A phenylalanine on a target loop, with a tyrosine two positions before it, marks this site on an elongation factor Tu-type domain-containing protein from a Candidatus Woesearchaeota archaeon. The binder was a 73-residue miniprotein. Every structure and outcome here was computed, and no affinity was measured.

Target sequence: MQKLDQKKKNEVKIFNHDVIYKIAEEYEEWYKKEKSNLQSEDLKNIARPCKIYLMPGYIFRQSHPAVVGVEVLGGILKPRMRLMKDGKEITEVKGIQEQGKNIGEAAKGKEIAVSLLNVIVGRQINSGDILYSSINEEEFRKLKKLKNYLSNGEIQIMKEIAELKRKENPVWGI

Starting binder: MIIEHPHPELGVRLRVILRPVRDENGNPRAQYYIYLRYFTEDRYVLVKSGIIEEPELVDSIMFAVLREVERAQ

In silico complex, binder last:
Amino acid sequence: MQKLDQKKKNEVKIFNHDVIYKIAEEYEEWYKKEKSNLQSEDLKNIARPCKIYLMPGYIFRQSHPAVVGVEVLGGILKPRMRLMKDGKEITEVKGIQEQGKNIGEAAKGKEIAVSLLNVIVGRQINSGDILYSSINEEEFRKLKKLKNYLSNGEIQIMKEIAELKRKENPVWGI
Amino acid sequence: MIIEHPHPELGVRLRVILRPVRDENGNPRAQYYIYLRYFTEDRYVLVKSGIIEEPELVDSIMFAVLREVERAQ
């Protein structure tokens, strides 16, 4: 703890005696805040369960990036989310666009334009496809431990992901 | 720049005109105009226009326009 705090706060500070006791109080408040932020960062760094539907007939760019109309069927779609088809990771979300603006996320029920990296419509993806967030086995186990922080929709998507993965490995994610 | 975007299932075509402009702060933007024509008709009708931060964002506006067309059918 002291070693880590000195690494992070080993910036140059010159103090007199009166300032030193104020720093101790501010340090304790900072530590509580940073601990809460680290727990929040752990949740943000975990691939969250998400399911999307590539709406038939809504292809705006075929590639570089592919841009398609999407309905979010569950979870929350975010930029940089990795997506899989049939249990195999095939793309990453470059951006989510709604009515002429980039947006930071899209929840269940949203119909929005999504730009997808490194895929071509008609090859790796097609109209009508279902894509899931790409969750590896270790991430899946972490999500199981964090079930209390997941919505019912996310829990259902975890079950669907496990079913897909277990076609090749019957004990995947256990 | 002019984008022609047919949607055969809905029986419509969009024509999008994009022009570079600058906003009040001098930042580059794209001015867009979206025209719609039903395959059964001869004319395009302006259905949406505005200014967006980047021309690529017009795809999401075309999506919104086409969704409105589909819901009206």

That phenylalanine is the target's Phe60. At the start, the binder's first helix lay against it, with the binder's Phe63 also reaching the target's Met55, Tyr58, Gly69, Glu111 and Ile112. Earlier in the helix, the binder's Leu57 and Ser60 met the target stretch from Gln97 to Lys101. Each step mutated the best design so far and was compared with it.

## Step 1: The N-terminus

M1E was predicted to bind far worse. The binder's Met1, in its first strand, had no steady target contact, and the glutamate variant could not be placed on the target with confidence. The contacts do not explain the drop. The mutation was discarded.

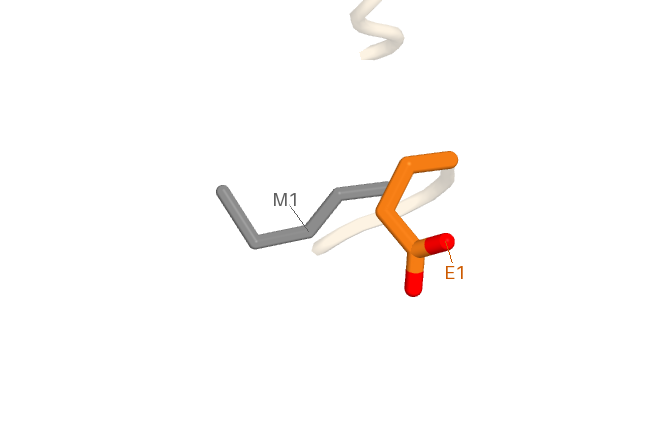
M1E laid onto the earlier design's pose, with the old side chain gray, the new one orange, and no target residue (blue in these close-ups) near enough to draw. Here and below, any dashes link polar atoms that lie close in one sampled model; some don't hold up in repeat predictions, and the text doesn't count them.

## Step 2: Arginine to lysine

R67K underperformed in silico. On the binder's helix, Arg67 had rested against the target's Met55 and Tyr58, hydrogen-bonded to Tyr58 and formed a salt bridge with Glu111. Lysine kept the packing and salt bridge but lost the hydrogen bond, perhaps because its single amino group bridges partners less easily. The binder's Arg71 also lost its salt bridge to Glu111, and its Ile61 left the target's Gln99. Arginine stayed.

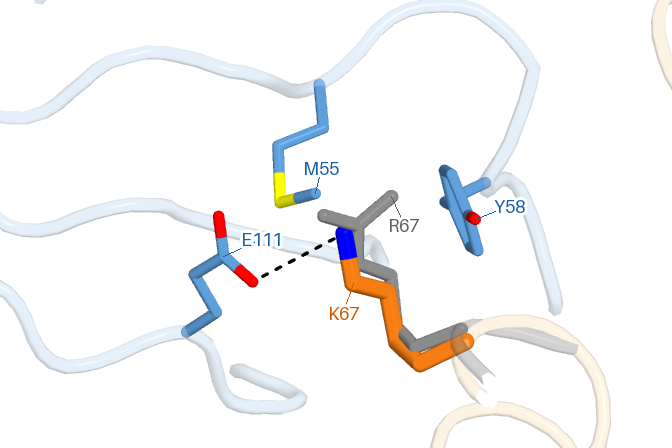
R67K beside the target's Met55, Tyr58 and Glu111.

## Step 3: Methionine at 63

The predicted effect of F63M was strongly negative. The binder's Phe63 had filled a largely nonpolar patch between the target's aromatic loop and neighboring strands. A flexible methionine may have anchored this design less well, but with no reliable pose its contacts could not be read. Phenylalanine remained.

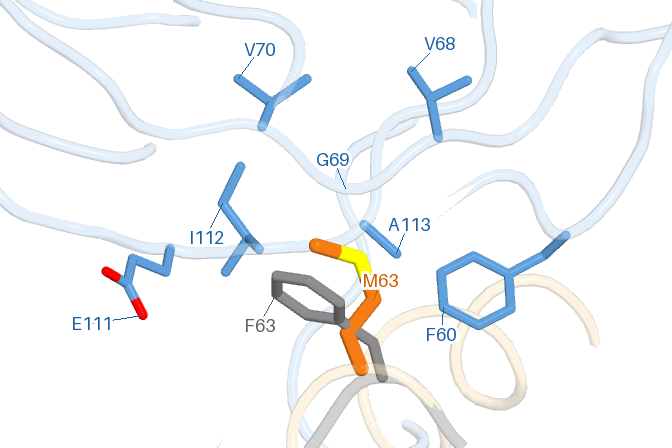
F63M laid onto the earlier design's pose, near target residues including Phe60, Gly69, Glu111 and Ile112.

## Step 4: Aspartate to tyrosine

D59Y was predicted to bind better. Asp59, on the binder's helix, had pressed its charge against the target's nonpolar Phe60 and Val67. Tyrosine kept those neighbors and reached Arg61, and its ring probably suited that surface better. Nearby, the binder's Glu56 and Ser60 gained backbone hydrogen bonds to the target's Gln97, and its Leu57 reached Asn102, although its Ile61 lost Gln99. This became the best design so far.

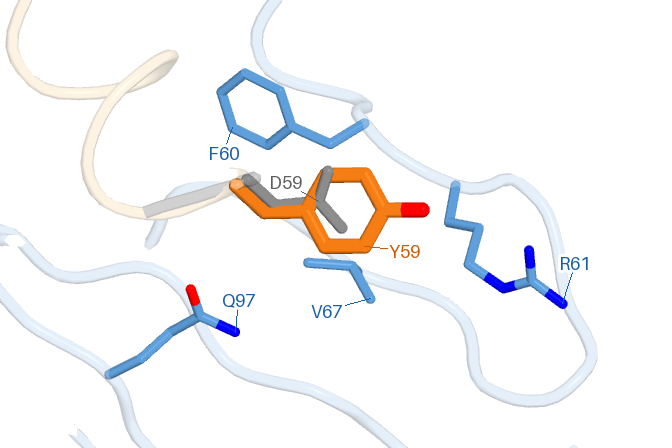
D59Y with the target's Phe60, Arg61, Val67 and Gln97.

## Step 5: Tryptophan at 63

F63W was predicted to destabilize the complex severely. Tryptophan retained most of phenylalanine's partners but missed the target's Ile112, and the binder's Ile52 came away from the target's Gly100. The larger ring may have been too bulky to seat properly. It was not kept.

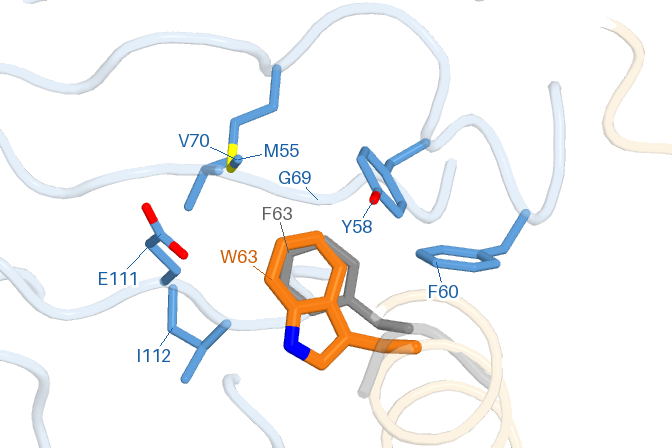
F63W among target residues including Met55, Tyr58, Phe60 and Ile112.

## Step 6: Aspartate to asparagine

D42N left predicted binding about the same. Neither side chain in this binder loop touched the target consistently, so removing the charge presumably mattered little. Asp42 stayed.

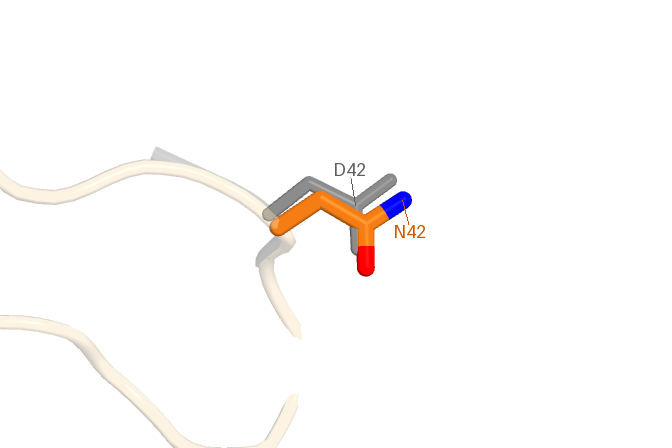
D42N, with no target residue close enough to draw.

## Step 7: Asparagine to glutamate

With N25E, the predicted effect was neutral. This binder loop position also had no lasting target contact, with or without the added charge. The mutation was not carried forward.

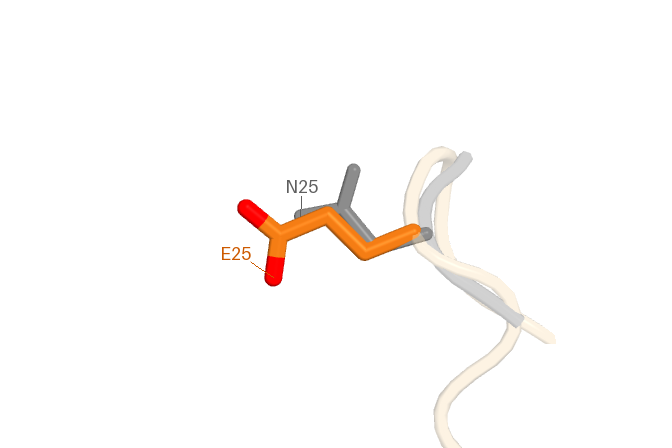
N25E, with no target residue within drawing range.

## Step 8: Positions 6, 61 and 67

Together, P6T, I61M and R67K outperformed the best design so far in silico. In the binder's first strand, Thr6 grazed the target's Gly57, where proline had made no steady contact. On the helix, Met61 added the target's Gln99 to isoleucine's contact with Gly100. Lys67 kept the Glu111 salt bridge and Tyr58 packing, but lost Met55 and the hydrogen bond to Tyr58.

The binder's His5 now lay against the target's Tyr58 and hydrogen-bonded to the backbone of Gly57 and Ile59. Meanwhile, the binder's His7 and Ser60 lost hydrogen bonds to the target backbone at Gly57 and Gln99, respectively, and its Ile52 left Gly100. No single mutation can be credited, and R67K alone had underperformed on the starting design. All three were carried forward.

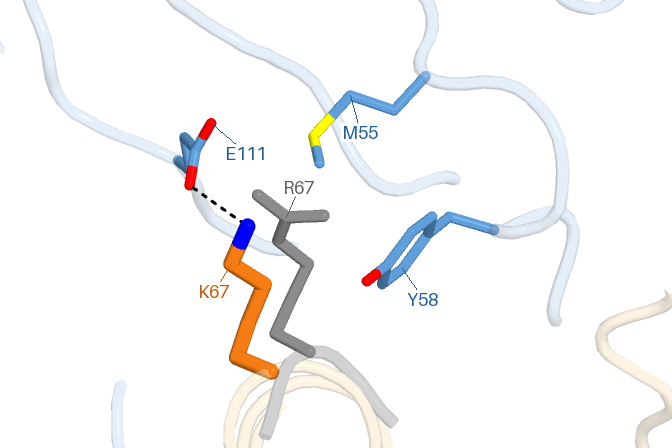
R67K with the target's Met55, Tyr58 and Glu111.

## Step 9: The N-terminus again

M1E, made on this newer design, was predicted to bind better. Neither methionine nor glutamate held a target contact, so the interface explains this gain no better than the loss in step 1. The variant became the best design so far.

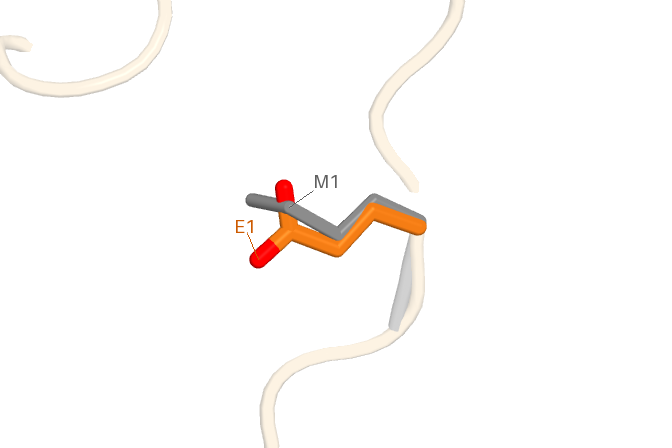
M1E, with no target residue near enough to show.

## Step 10: Leucine to isoleucine

L57I underperformed badly in silico. Leu57, on the binder's helix, had spread across the target's Gln97, Gly100, Lys101 and Asn102, whereas isoleucine reached only Gly100. The binder's Glu56 and Ser60 also lost their hydrogen bonds to Gln97. Leucine branches farther from the backbone, a shape that probably helped seat this end of the helix. It was retained.

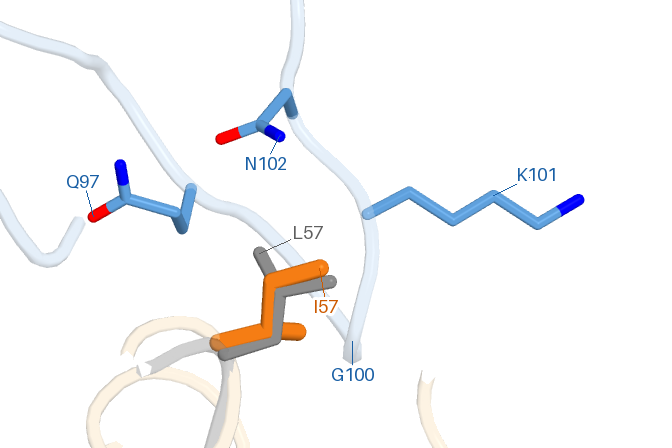
L57I facing the target's Gln97, Gly100, Lys101 and Asn102.

## Step 11: Positions 7, 57 and 66

The combination of H7T, L57H and L66I was predicted to bind much worse. In the binder's first strand, Thr7 only brushed the target's Gly57, where histidine had packed against Gly57 and Tyr58. On the helix, Ile66 kept Tyr58 but lost leucine's contact with Phe60.

The binder's His57 gained hydrogen bonds to the target's Asn102 and Gly100 backbone, but left Gln97, and the bonds from the binder's Glu56 and Ser60 to Gln97 vanished. The blame cannot be divided among the mutations, and none was kept.

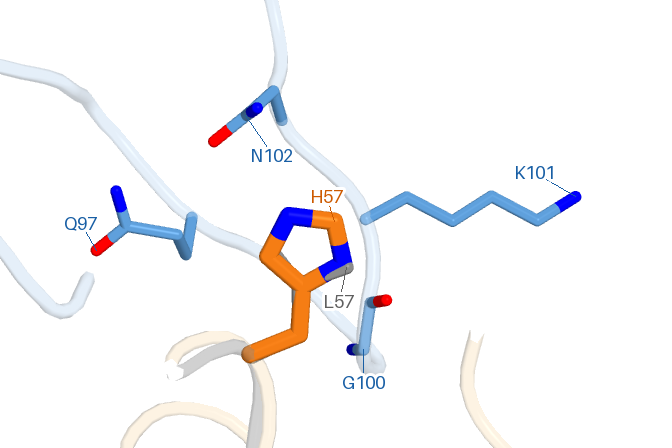
L57H with the target's Gln97, Gly100, Lys101 and Asn102.

## Step 12: Aspartate at 63

For F63D, the predicted effect was sharply negative. Aspartate reached only the target's Tyr58 and Phe60, likely leaving the patch underfilled while introducing a poorly accommodated charge. The binder's Lys67 shifted from Tyr58 onto Glu111, and its Glu70 came close to that like-charged target residue. Phe63 stayed.

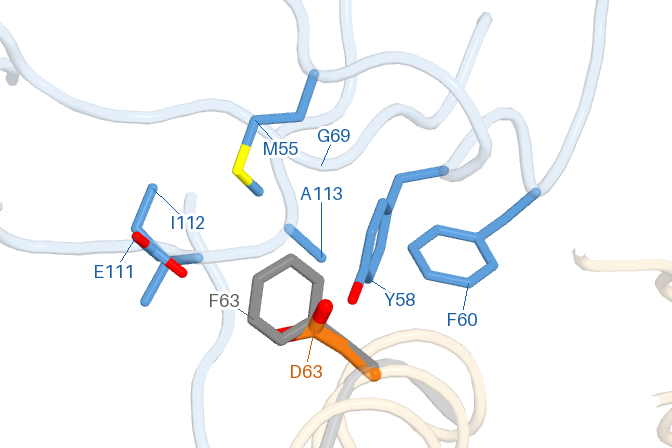
F63D amid target residues including Tyr58, Phe60, Glu111 and Ile112.

## Step 13: Valine to isoleucine

V58I made no clear difference in silico. Both side chains at this binder helix position just skimmed the target's Gln97, leaving the extra carbon little to do. The binder's Tyr59 gained a backbone hydrogen bond to Gln97 without evident benefit, and valine remained.

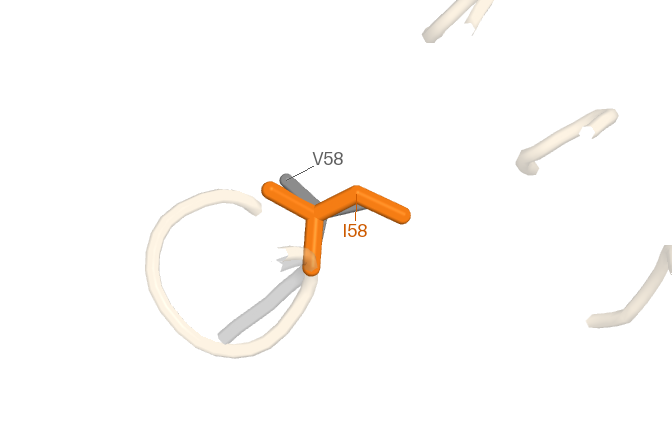
V58I, with no target residue close enough to be drawn.

## Step 14: Revisiting methionine at 63

F63M was predicted to bind about as well as the best design so far. Methionine covered all of phenylalanine's target partners plus Ala113. The binder's Lys67 traded its Tyr58 packing and Glu111 salt bridge for a hydrogen bond to Glu111's backbone, while its Tyr59 gained a backbone hydrogen bond to Gln97. The mutations accumulated since step 3 may have made methionine tolerable, but it offered no advantage and was not adopted.

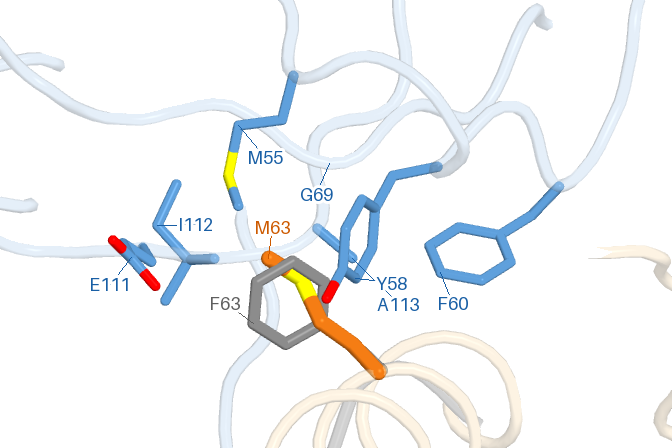
F63M among target residues including Tyr58, Phe60, Ile112 and Ala113.

## Step 15: Serine at 57

L57S was predicted to destabilize the complex. Serine hydrogen-bonded to the target's Gly100 backbone but gave up Gln97, Lys101 and Asn102. As with isoleucine and histidine here, the binder's Glu56 and Ser60 lost their bonds to Gln97, suggesting that leucine supported that network. Leu57 stayed.

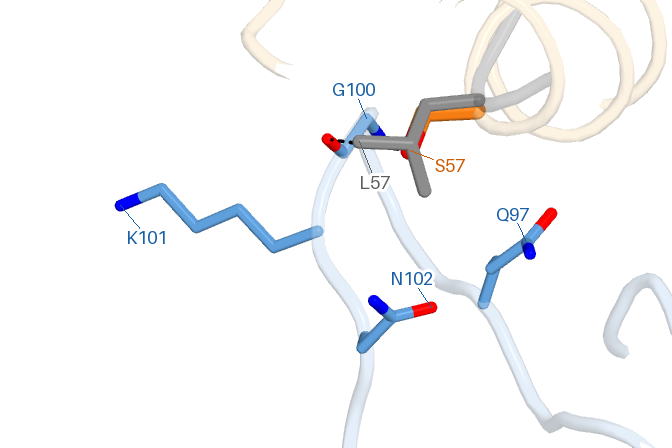
L57S opposite the target's Gln97, Gly100, Lys101 and Asn102.

## Step 16: Tyrosine to leucine

Y59L underperformed by a wide margin in silico. Like the original aspartate, leucine touched the target's Phe60 and Val67 but not Arg61. The binder's Glu56 also switched its salt bridge from the target's Lys94 to Arg61. Nonpolar character alone seemed insufficient, pointing to tyrosine's reach or flat ring. Tyrosine was kept.

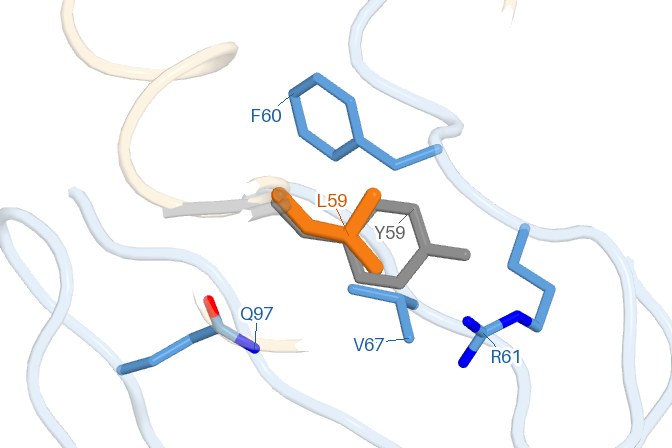
Y59L with the target's Phe60, Arg61, Val67 and Gln97.

## What the target wants

The best design overall came from step 9 and carried M1E, P6T, D59Y, I61M and R67K. It had a confidently modelled interface and was predicted to bind far better than the start.

Final binder: EIIEHTHPELGVRLRVILRPVRDENGNPRAQYYIYLRYFTEDRYVLVKSGIIEEPELVYSMMFAVLKEVERAQ

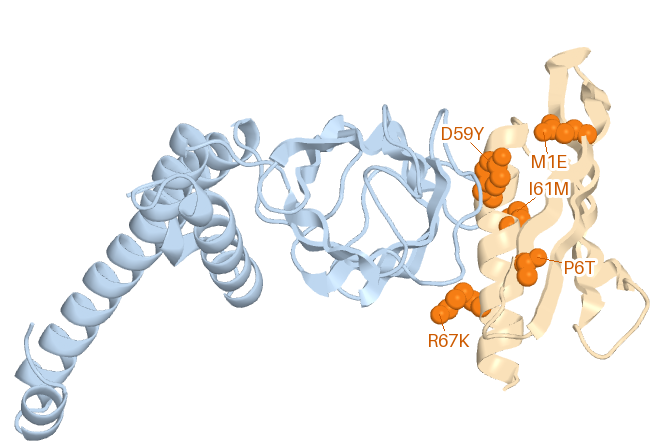
The final complex, with the target pale blue, the binder pale orange and the side chains that differ from the start as orange spheres.

The predictions favor a helix anchored around the target's Phe60. Binder position 63 did best with phenylalanine, matched by methionine only in the later design. Position 59 favored a tyrosine reaching the target's Arg61, and position 57 a leucine spanning the target's Gln97 to Asn102, beside the hydrogen bonds from the binder's Glu56 and Ser60.

The modelled interface also used a positive charge at binder position 67 facing the target's Glu111, nonpolar side chains at 61, 62 and 66, and histidines at 5 and 7 along the aromatic loop, though their individual value was not established.

The predictions argue against tryptophan or aspartate at 63, leucine or aspartate at 59, and isoleucine or serine at 57. They also favor retesting a mutation when its surroundings change, since M1E and F63M each fared very differently on different designs.